# Nanobody swaps against a bacterial methyltransferase domain-containing protein

The target is a methyltransferase domain-containing protein from bacteria, possibly one domain of it.

Target sequence: MATLEFGEEGARQVERTYATPDVVAQRAQVLALLAPQAGERVLDIGSGPGYLAESIADAVGPTGAVHGLDPSEAMNALAKARCTSRPWVHIQ

Starting nanobody, numbered sequentially rather than by an antibody scheme: QVQLVESGGGPVEAGGSLRLSCAASGRINDDYIMAWFRQAPGKEREFLSVLDESWGFTSIADSVKGRFTMSRDPAKITVYLQMNGLKPEDTAVYYCAALPRNTVVRINNAASYDDWGQGTQVTVSS

Backbone model:
Amino acid sequence: MATLEFGEEGARQVERTYATPDVVAQRAQVLALLAPQAGERVLDIGSGPGYLAESIADAVGPTGAVHGLDPSEAMNALAKARCTSRPWVHIQ
Amino acid sequence: QVQLVESGGGPVEAGGSLRLSCAASGRINDDYIMAWFRQAPGKEREFLSVLDESWGFTSIADSVKGRFTMSRDPAKITVYLQMNGLKPEDTAVYYCAALPRNTVVRINNAASYDDWGQGTQVTVSS
């Protein structure tokens, strides 16, 4: 039921928020500091809609893993959709 | 900060089983993630397993999957590593490690972990 209230307009609002230059720069800074390598396993607590998880997944590749944890079912739905082409991403 | 003490190591025959324990003390709270690593002579520390019961999360290294199992006794603030089907290649010093729960962390990289025990020796004879 909660995920039904997070329709197309809610998804666009999340996208607008996470596309702002400050948020994009923050994600880039986190990724640079984390410096994930191919084959590594990364835990992302508070993964939200999965933007950082997607970037980490590309860095660690299919021999690694990304585990995204978020208490929001609505955010997890967005993260799963974003990361569908990357089966080594596990959202819960 | 967390103080960690491993126990349960020792000699064991190939094919045997061993259960390691890691007792945590000091500034313990629910904000720590616990892991097991090992270091064989001449090698770097190798990730084995990590557990965070608050999120129902666990991860185990492919090299020991199916043989090793990590668990926790929350009443004693103790984590365990059950090791079955032991091989001479499992001979190593086994370490318990802890890290504060953070937003993003490389869980199979030893550099991520702030607190380490002194280690317990496991020696598997053929």

Nothing here comes from the bench: the structures and all changes in binding are computed predictions.

## Around the target's Arg41

The nanobody's Ser59, in CDR2, hydrogen-bonds to target Arg41, while its Asn108, in CDR3, rests against target Glu40 and Arg41 and bonds to the Arg41 backbone. Does changing serine 59 to aspartate and asparagine 108 to isoleucine improve binding? No, predicted binding is far worse, so the starting design remains the incumbent, the best so far. Asp59 forms a salt bridge with Arg41, but the nanobody's Asp62 loses its own, and Ile108 only grazes Arg41. The new bridge may merely replace the old, while isoleucine's side chain cannot hydrogen-bond.

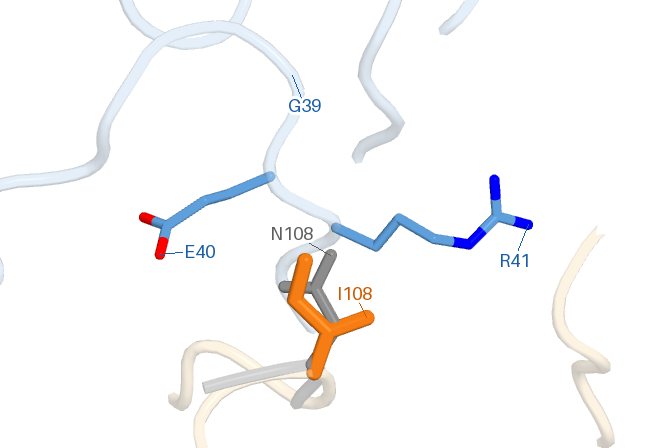
Asparagine 108 to isoleucine beside target Gly39, Glu40 and Arg41, with the old side chain gray, the new one orange and target residues blue. Here and below, any dashes link polar atoms that lie close in one sampled model; the text goes by what most predictions agree on, which may be fewer bonds.

The nanobody's Ile33, in CDR1, brushes target Leu43 and Ile45. Could isoleucine 33 to phenylalanine, with asparagine 108 to glutamate at the same Arg41 contact, give the target a stronger partner? No, the model predicts a weaker one. Phe33 settles against Leu43 and Glu108 pairs with Arg41, but the nanobody's Ser59, Ile60 and Asp62 all lose their bonds to that arginine. Again, an added acid may be competing with existing partners.

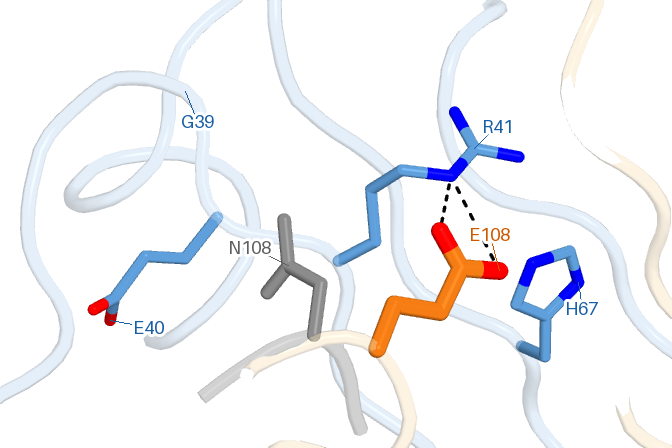
Asparagine 108 to glutamate, with target Gly39, Glu40, Arg41 and His67.

## Along the target's strands

Phe57 in CDR2 lies against target Leu43 and His67, and Asn109 in CDR3 hydrogen-bonds to target Glu40. Do phenylalanine 57 to leucine and asparagine 109 to arginine undermine what the incumbent does well? Yes, predicted binding falls sharply. Leu57 keeps the same neighbors, while Arg109 hardly reaches Glu40. Leucine may cover the strands less well than a flat ring, but this mutant cannot separate the swaps.

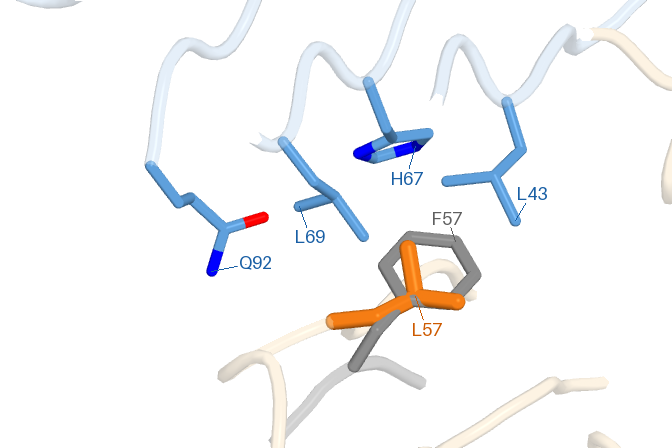
Phenylalanine 57 to leucine, with target Leu43, His67, Leu69 and Gln92.

Arg101 in CDR3 leans on target Ile45. Would you call arginine 101 to leucine a gain, a loss or neutral? Neutral, by prediction, and the incumbent stays. Leu101 leans on Ile45 too, suggesting that this contact uses arginine's hydrocarbon stem more than its charge.

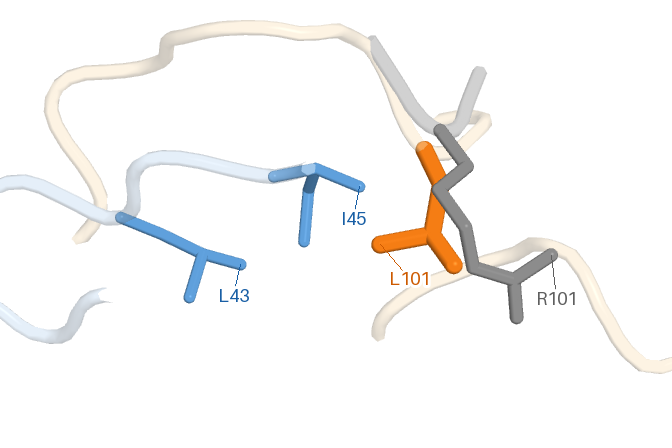
Arginine 101 to leucine, with target Leu43 and Ile45.

The nanobody's Asn108 touches target Glu40 and bonds to the Arg41 backbone. If we change asparagine 108 to glutamine alone, does binding suffer? No, it is expected to hold steady, though the swap is not kept. Gln108 no longer rests on Glu40 but preserves the Arg41 bond, so a longer neutral amide apparently does the same job.

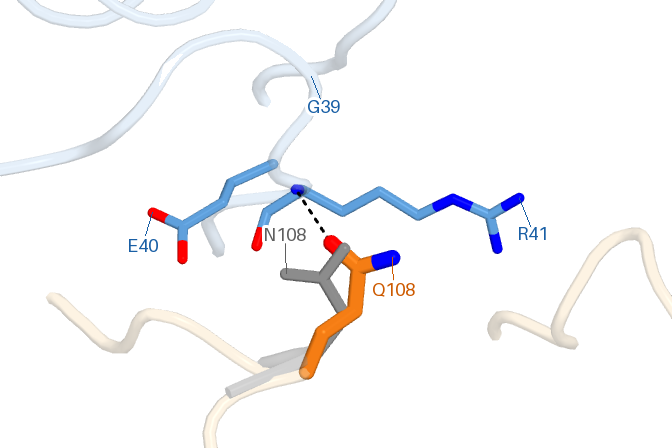
Asparagine 108 to glutamine, with target Gly39, Glu40 and Arg41.

Return to the nanobody's Phe57, over target Leu43 and His67. Does phenylalanine 57 to arginine improve binding? No, it makes predicted binding worse. Arg57 moves to target Gln92, and the nanobody's Trp55 shifts from target Ile45, Asp70 and Pro71 toward Leu43 and His67. The phenyl ring seems to help hold Trp55 in place.

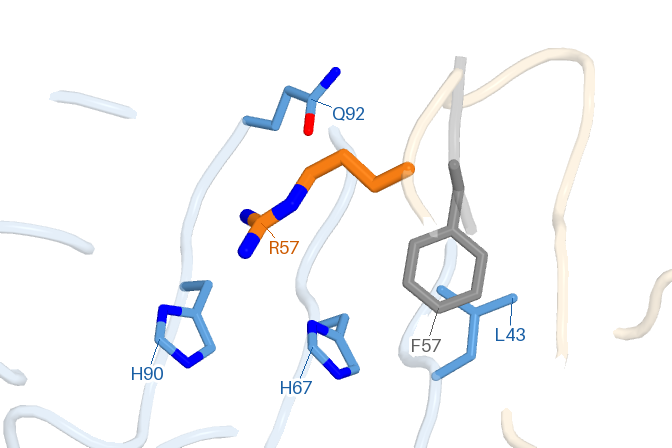
Phenylalanine 57 to arginine, with target Leu43, His67, His90 and Gln92.

With the opposite charge over Leu43 and His67, does phenylalanine 57 to aspartate make a stronger partner? No, a much weaker one is predicted. Asp57 finds no lasting contact, and Trp55 leaves target Ile45, Leu69 and Asp70 for Arg41 and Val42. Burying a short, charged side chain against leucine is costly, which may explain the rearrangement.

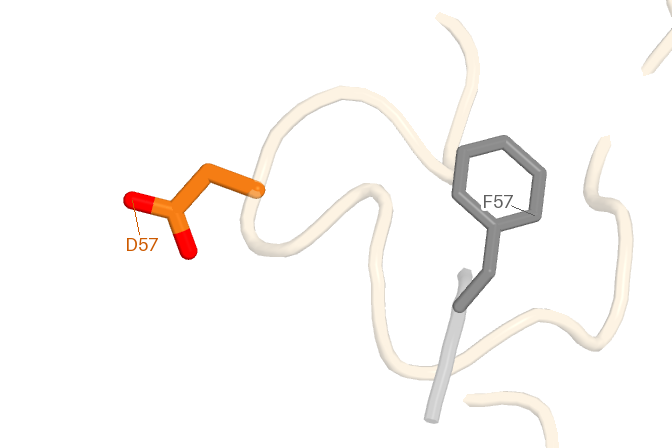
Phenylalanine 57 to aspartate, with the old binder laid onto the new pose and no target residue near enough to draw.

## The CDR loops and the target's loops

In CDR3, Thr103 pairs backbone to backbone with target Ile45. The nanobody's Arg106 bonds to the backbone of target Leu34 and Ala35, lies against Leu34 and forms a salt bridge with Glu40. Do threonine 103 to tyrosine and arginine 106 to tryptophan undermine the incumbent? Yes, severely, in the model. Tyr103 keeps the pairing, and Trp106 covers target Leu34, Pro36, Glu40 and Val42, hydrogen-bonding to Glu40. However, Arg106's salt bridge and backbone bonds disappear, and the nanobody's Ile60 and Asp62 release target Arg41. The added bulk may tilt the nanobody.

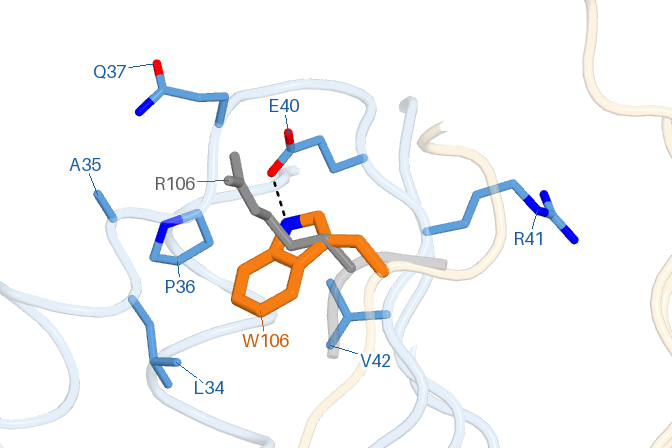
Arginine 106 to tryptophan, with target Leu34, Pro36, Glu40, Val42 and their neighbors.

Trp55 in CDR2 nestles among target Ile45, Leu69, Asp70 and Pro71, with a backbone hydrogen bond to Gln92, and the nanobody's Asn108 holds target Arg41. Is tryptophan 55 to phenylalanine, with asparagine 108 to tyrosine, a gain, a loss or neutral? A large predicted loss. The model cannot place this mutant reliably, so its contacts offer no explanation, and either swap could be responsible.

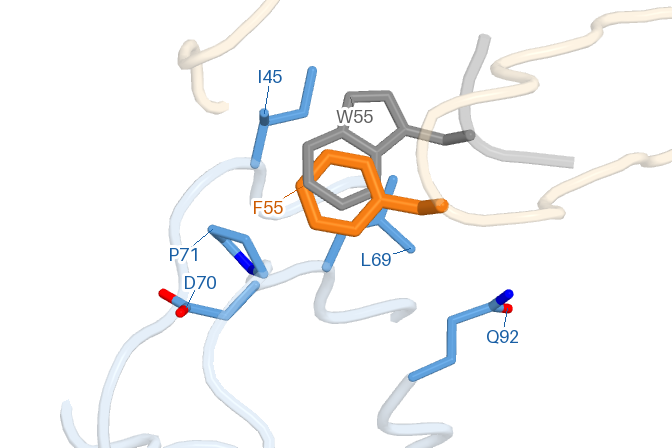
Tryptophan 55 to phenylalanine, with target Ile45, Leu69, Asp70, Pro71 and Gln92.

Consider again the nanobody's Thr103, paired with target Ile45, and Arg106, bridging to target Glu40. With threonine 103 to leucine and arginine 106 to tyrosine, would binding suffer? Yes, it is predicted to. Leu103 keeps the pairing, and Tyr106 covers the same surface as the tryptophan while bonding to the Leu34 backbone. The nanobody's Ile60 and Asp62 again release Arg41. Bulk at 106 is a plausible cause, but 103 grows in both mutants too.

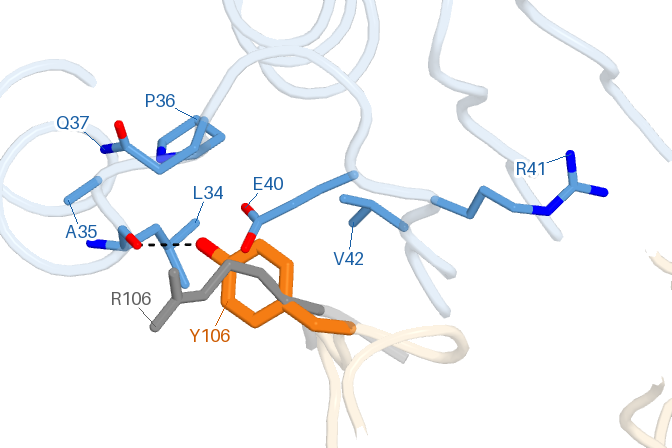
Arginine 106 to tyrosine, with target Leu34, Pro36, Glu40, Val42 and their neighbors.

Asn102 in CDR3 only skims target Ile45. Does asparagine 102 to glutamine improve binding? Yes, predicted binding improves, and this mutant becomes the incumbent. Gln102 also only skims Ile45, so the contacts do not explain the gain.

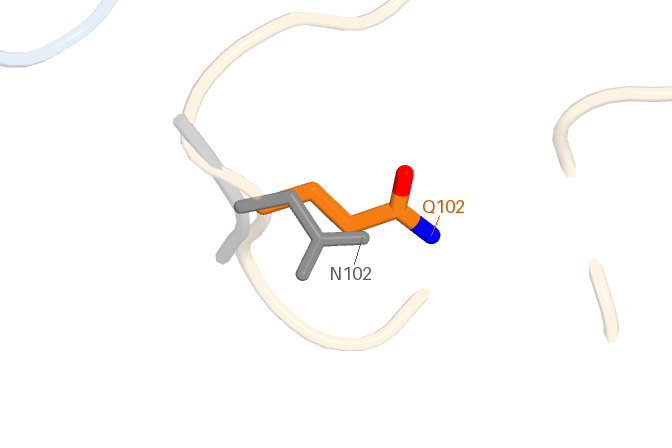
Asparagine 102 to glutamine, with no target residue near enough to draw.

The nanobody's Asn109 hydrogen-bonds to target Glu40. Does asparagine 109 to arginine, now alone, give a stronger partner than the new incumbent? No, an equivalent one is predicted, and it is not kept. Arg109 makes only glancing contact with Glu40, so the hydrogen bond looks dispensable. This points to Leu57 as the costly swap in the earlier pair, although that mutant lacked Gln102.

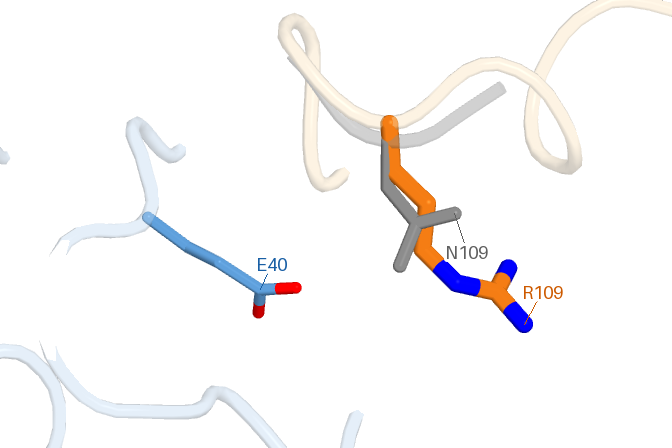
Asparagine 109 to arginine, with target Glu40.

## Over the target's Leu43 and His67

The nanobody's Phe57 covers target Leu43 and His67, and Val105 in CDR3 pairs with the Leu43 backbone. Do phenylalanine 57 to methionine and valine 105 to phenylalanine undermine the incumbent? Yes, the computed drop is large. Met57 keeps the old neighbors and adds target Leu69, while Phe105 keeps the pairing and presses on Leu43. The nanobody's Asn109 loses Glu40, but that seems too minor to explain the result. More contact need not mean a better fit.

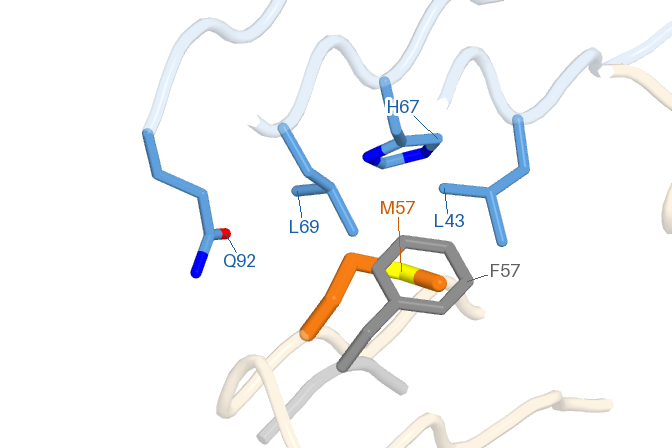
Phenylalanine 57 to methionine, with target Leu43, His67, Leu69 and Gln92.

Gly56 in CDR2 sits just within reach of target Gln92. Is glycine 56 to tyrosine, with valine 105 to arginine at the Leu43 pairing, a gain, a loss or neutral? A predicted loss. Tyr56 adds no real contact and Arg105 keeps the pairing, but the nanobody's Trp55 and Thr103 let go of target Ile45, and its Val104 moves from target Leu34 to Asp44. Losing glycine's flexibility or valine's compact, strand-favoring shape could distort the loops.

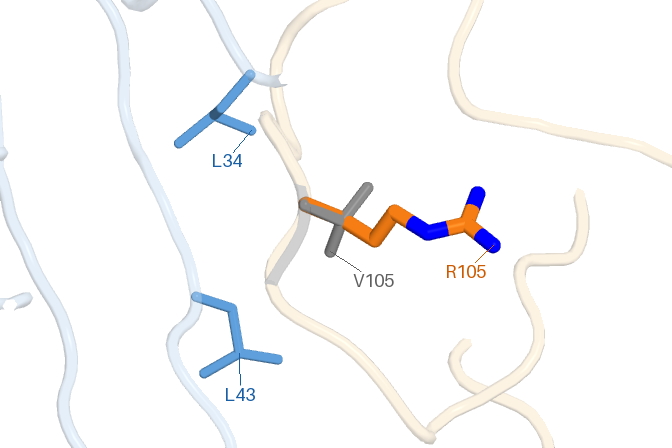
Valine 105 to arginine, with target Leu34 and Leu43.

In CDR2, Phe57 rests on target Leu43 and His67 while Ser59 bonds to target Arg41. Would binding suffer from phenylalanine 57 to histidine and serine 59 to isoleucine? Yes, badly, according to the prediction. His57 turns toward target Leu69 and Gln92, hydrogen-bonding to the latter, and Ile59 lies on His67. The nanobody's positions 59, 60 and 62 all lose their bonds to Arg41. This pair probably puts polarity on a greasy patch and removes it where it is useful.

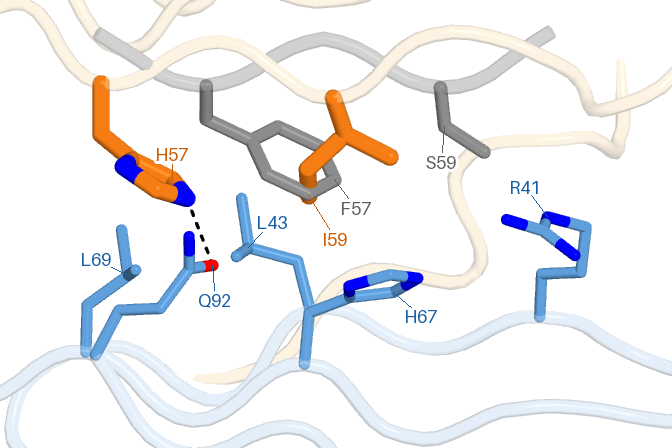
Phenylalanine 57 to histidine and serine 59 to isoleucine, with target Arg41, Leu43, His67, Leu69 and Gln92.

## From the target's Leu34 to Glu40

At the nanobody's Asn109, hydrogen-bonded to target Glu40, does asparagine 109 to aspartate improve binding? No, predicted binding worsens. Asp109 puts a negative charge close to Glu40. Since arginine gives up the hydrogen bond at no evident cost, repulsion is the likelier cause.

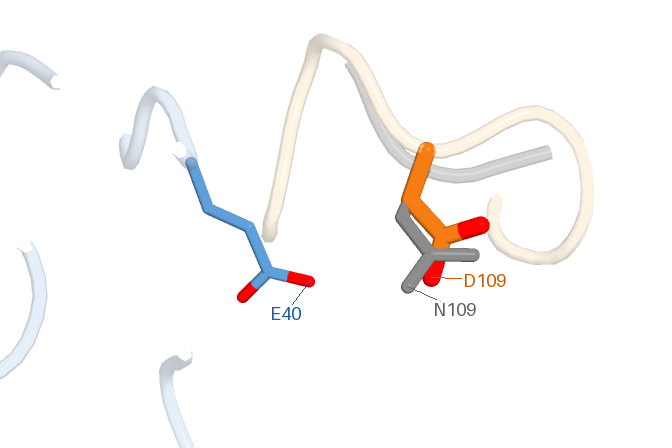
Asparagine 109 to aspartate, with target Glu40.

The nanobody's Arg106 holds the backbone of target Leu34 and Ala35 and bridges to Glu40. Does arginine 106 to threonine make a stronger partner? No, the model rates it about equal, and the incumbent stays. Thr106 merely rests on Glu40, but the nanobody's Val104 now reaches target Val30 and Leu52, and its Asn108 bonds to the backbone of target Gly39. These contacts may compensate, and the salt bridge appears not to be essential.

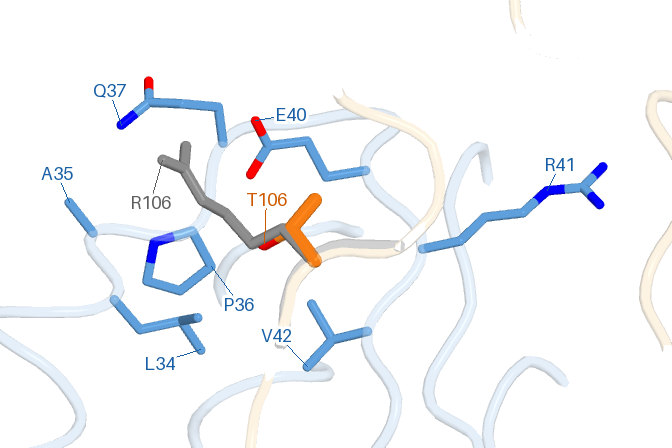
Arginine 106 to threonine, with target Leu34, Ala35, Glu40 and their neighbors.

Val104 in CDR3 sits against target Leu34, as does the nanobody's Arg106 with its backbone bonds and Glu40 bridge. Do valine 104 to leucine and arginine 106 to lysine undermine the incumbent? No, they are predicted to build on it, and both are kept. Leu104 touches target Asp44 and Leu52 as well as Leu34, while Lys106 preserves arginine's bonds. Elsewhere, the nanobody's Phe47 meets target Arg41, Val105 rests on Leu43 and Asn108 bonds to Gly39, although Asp62 loses its salt bridge and Asn109 its hydrogen bond. Leucine may fill the space beside the helices better, but neither swap is tested alone.

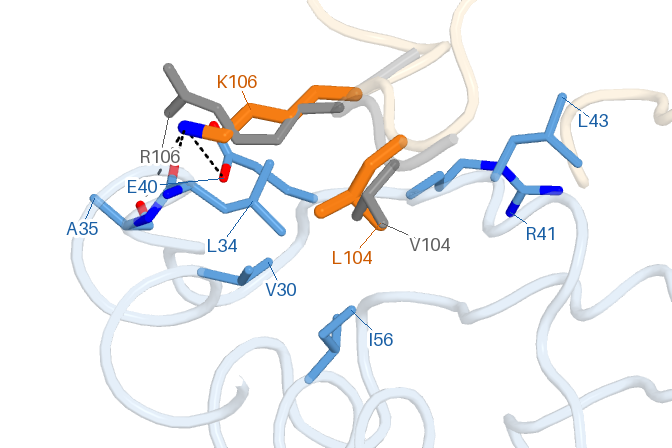
Valine 104 to leucine and arginine 106 to lysine, with target Val30, Leu34, Ala35, Glu40, Leu43 and Ile56.

## What this target wants

The best design carries asparagine 102 to glutamine, valine 104 to leucine and arginine 106 to lysine. It is predicted to bind far better than the start, with a confidently modelled interface.

Final nanobody: QVQLVESGGGPVEAGGSLRLSCAASGRINDDYIMAWFRQAPGKEREFLSVLDESWGFTSIADSVKGRFTMSRDPAKITVYLQMNGLKPEDTAVYYCAALPRQTLVKINNAASYDDWGQGTQVTVSS

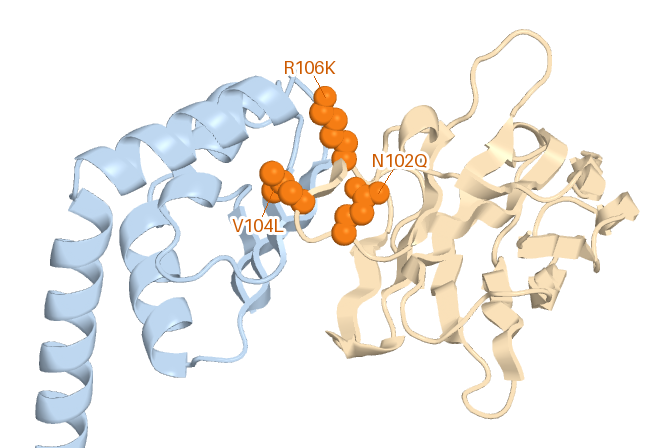
The final complex, with the target pale blue, the nanobody pale orange and side chains that differ from the start as orange spheres.

The predictions favor a CDR3 that runs along the target's strand, with the backbones of nanobody residues 103, 105 and 107 pairing with target Ile45, Leu43 and Arg41. Around this spine they favor leucine at 104 against the target's helices, together with lysine at 106 toward Glu40, although threonine there matches the original arginine. Position 108 suits a neutral amide that can bond to the Arg41 backbone, 101 accepts arginine or leucine against Ile45, and 102 prefers glutamine for reasons the contacts do not show.

In CDR2, the predictions favor keeping Trp55 among target Ile45, Leu69 and Pro71, Phe57 over Leu43 and His67, and a small polar Ser59 beside Arg41. Every mutant that replaces Phe57 fares worse, though only the charged replacements are tested alone.

The computed results argue against charge at 57 and an acid at 109. More tentatively, because the evidence comes from paired swaps, they also discourage extra acids around target Arg41 and bulky side chains at the nanobody's 103, 105 and 106, where new contacts tend to come with the loss of existing ones.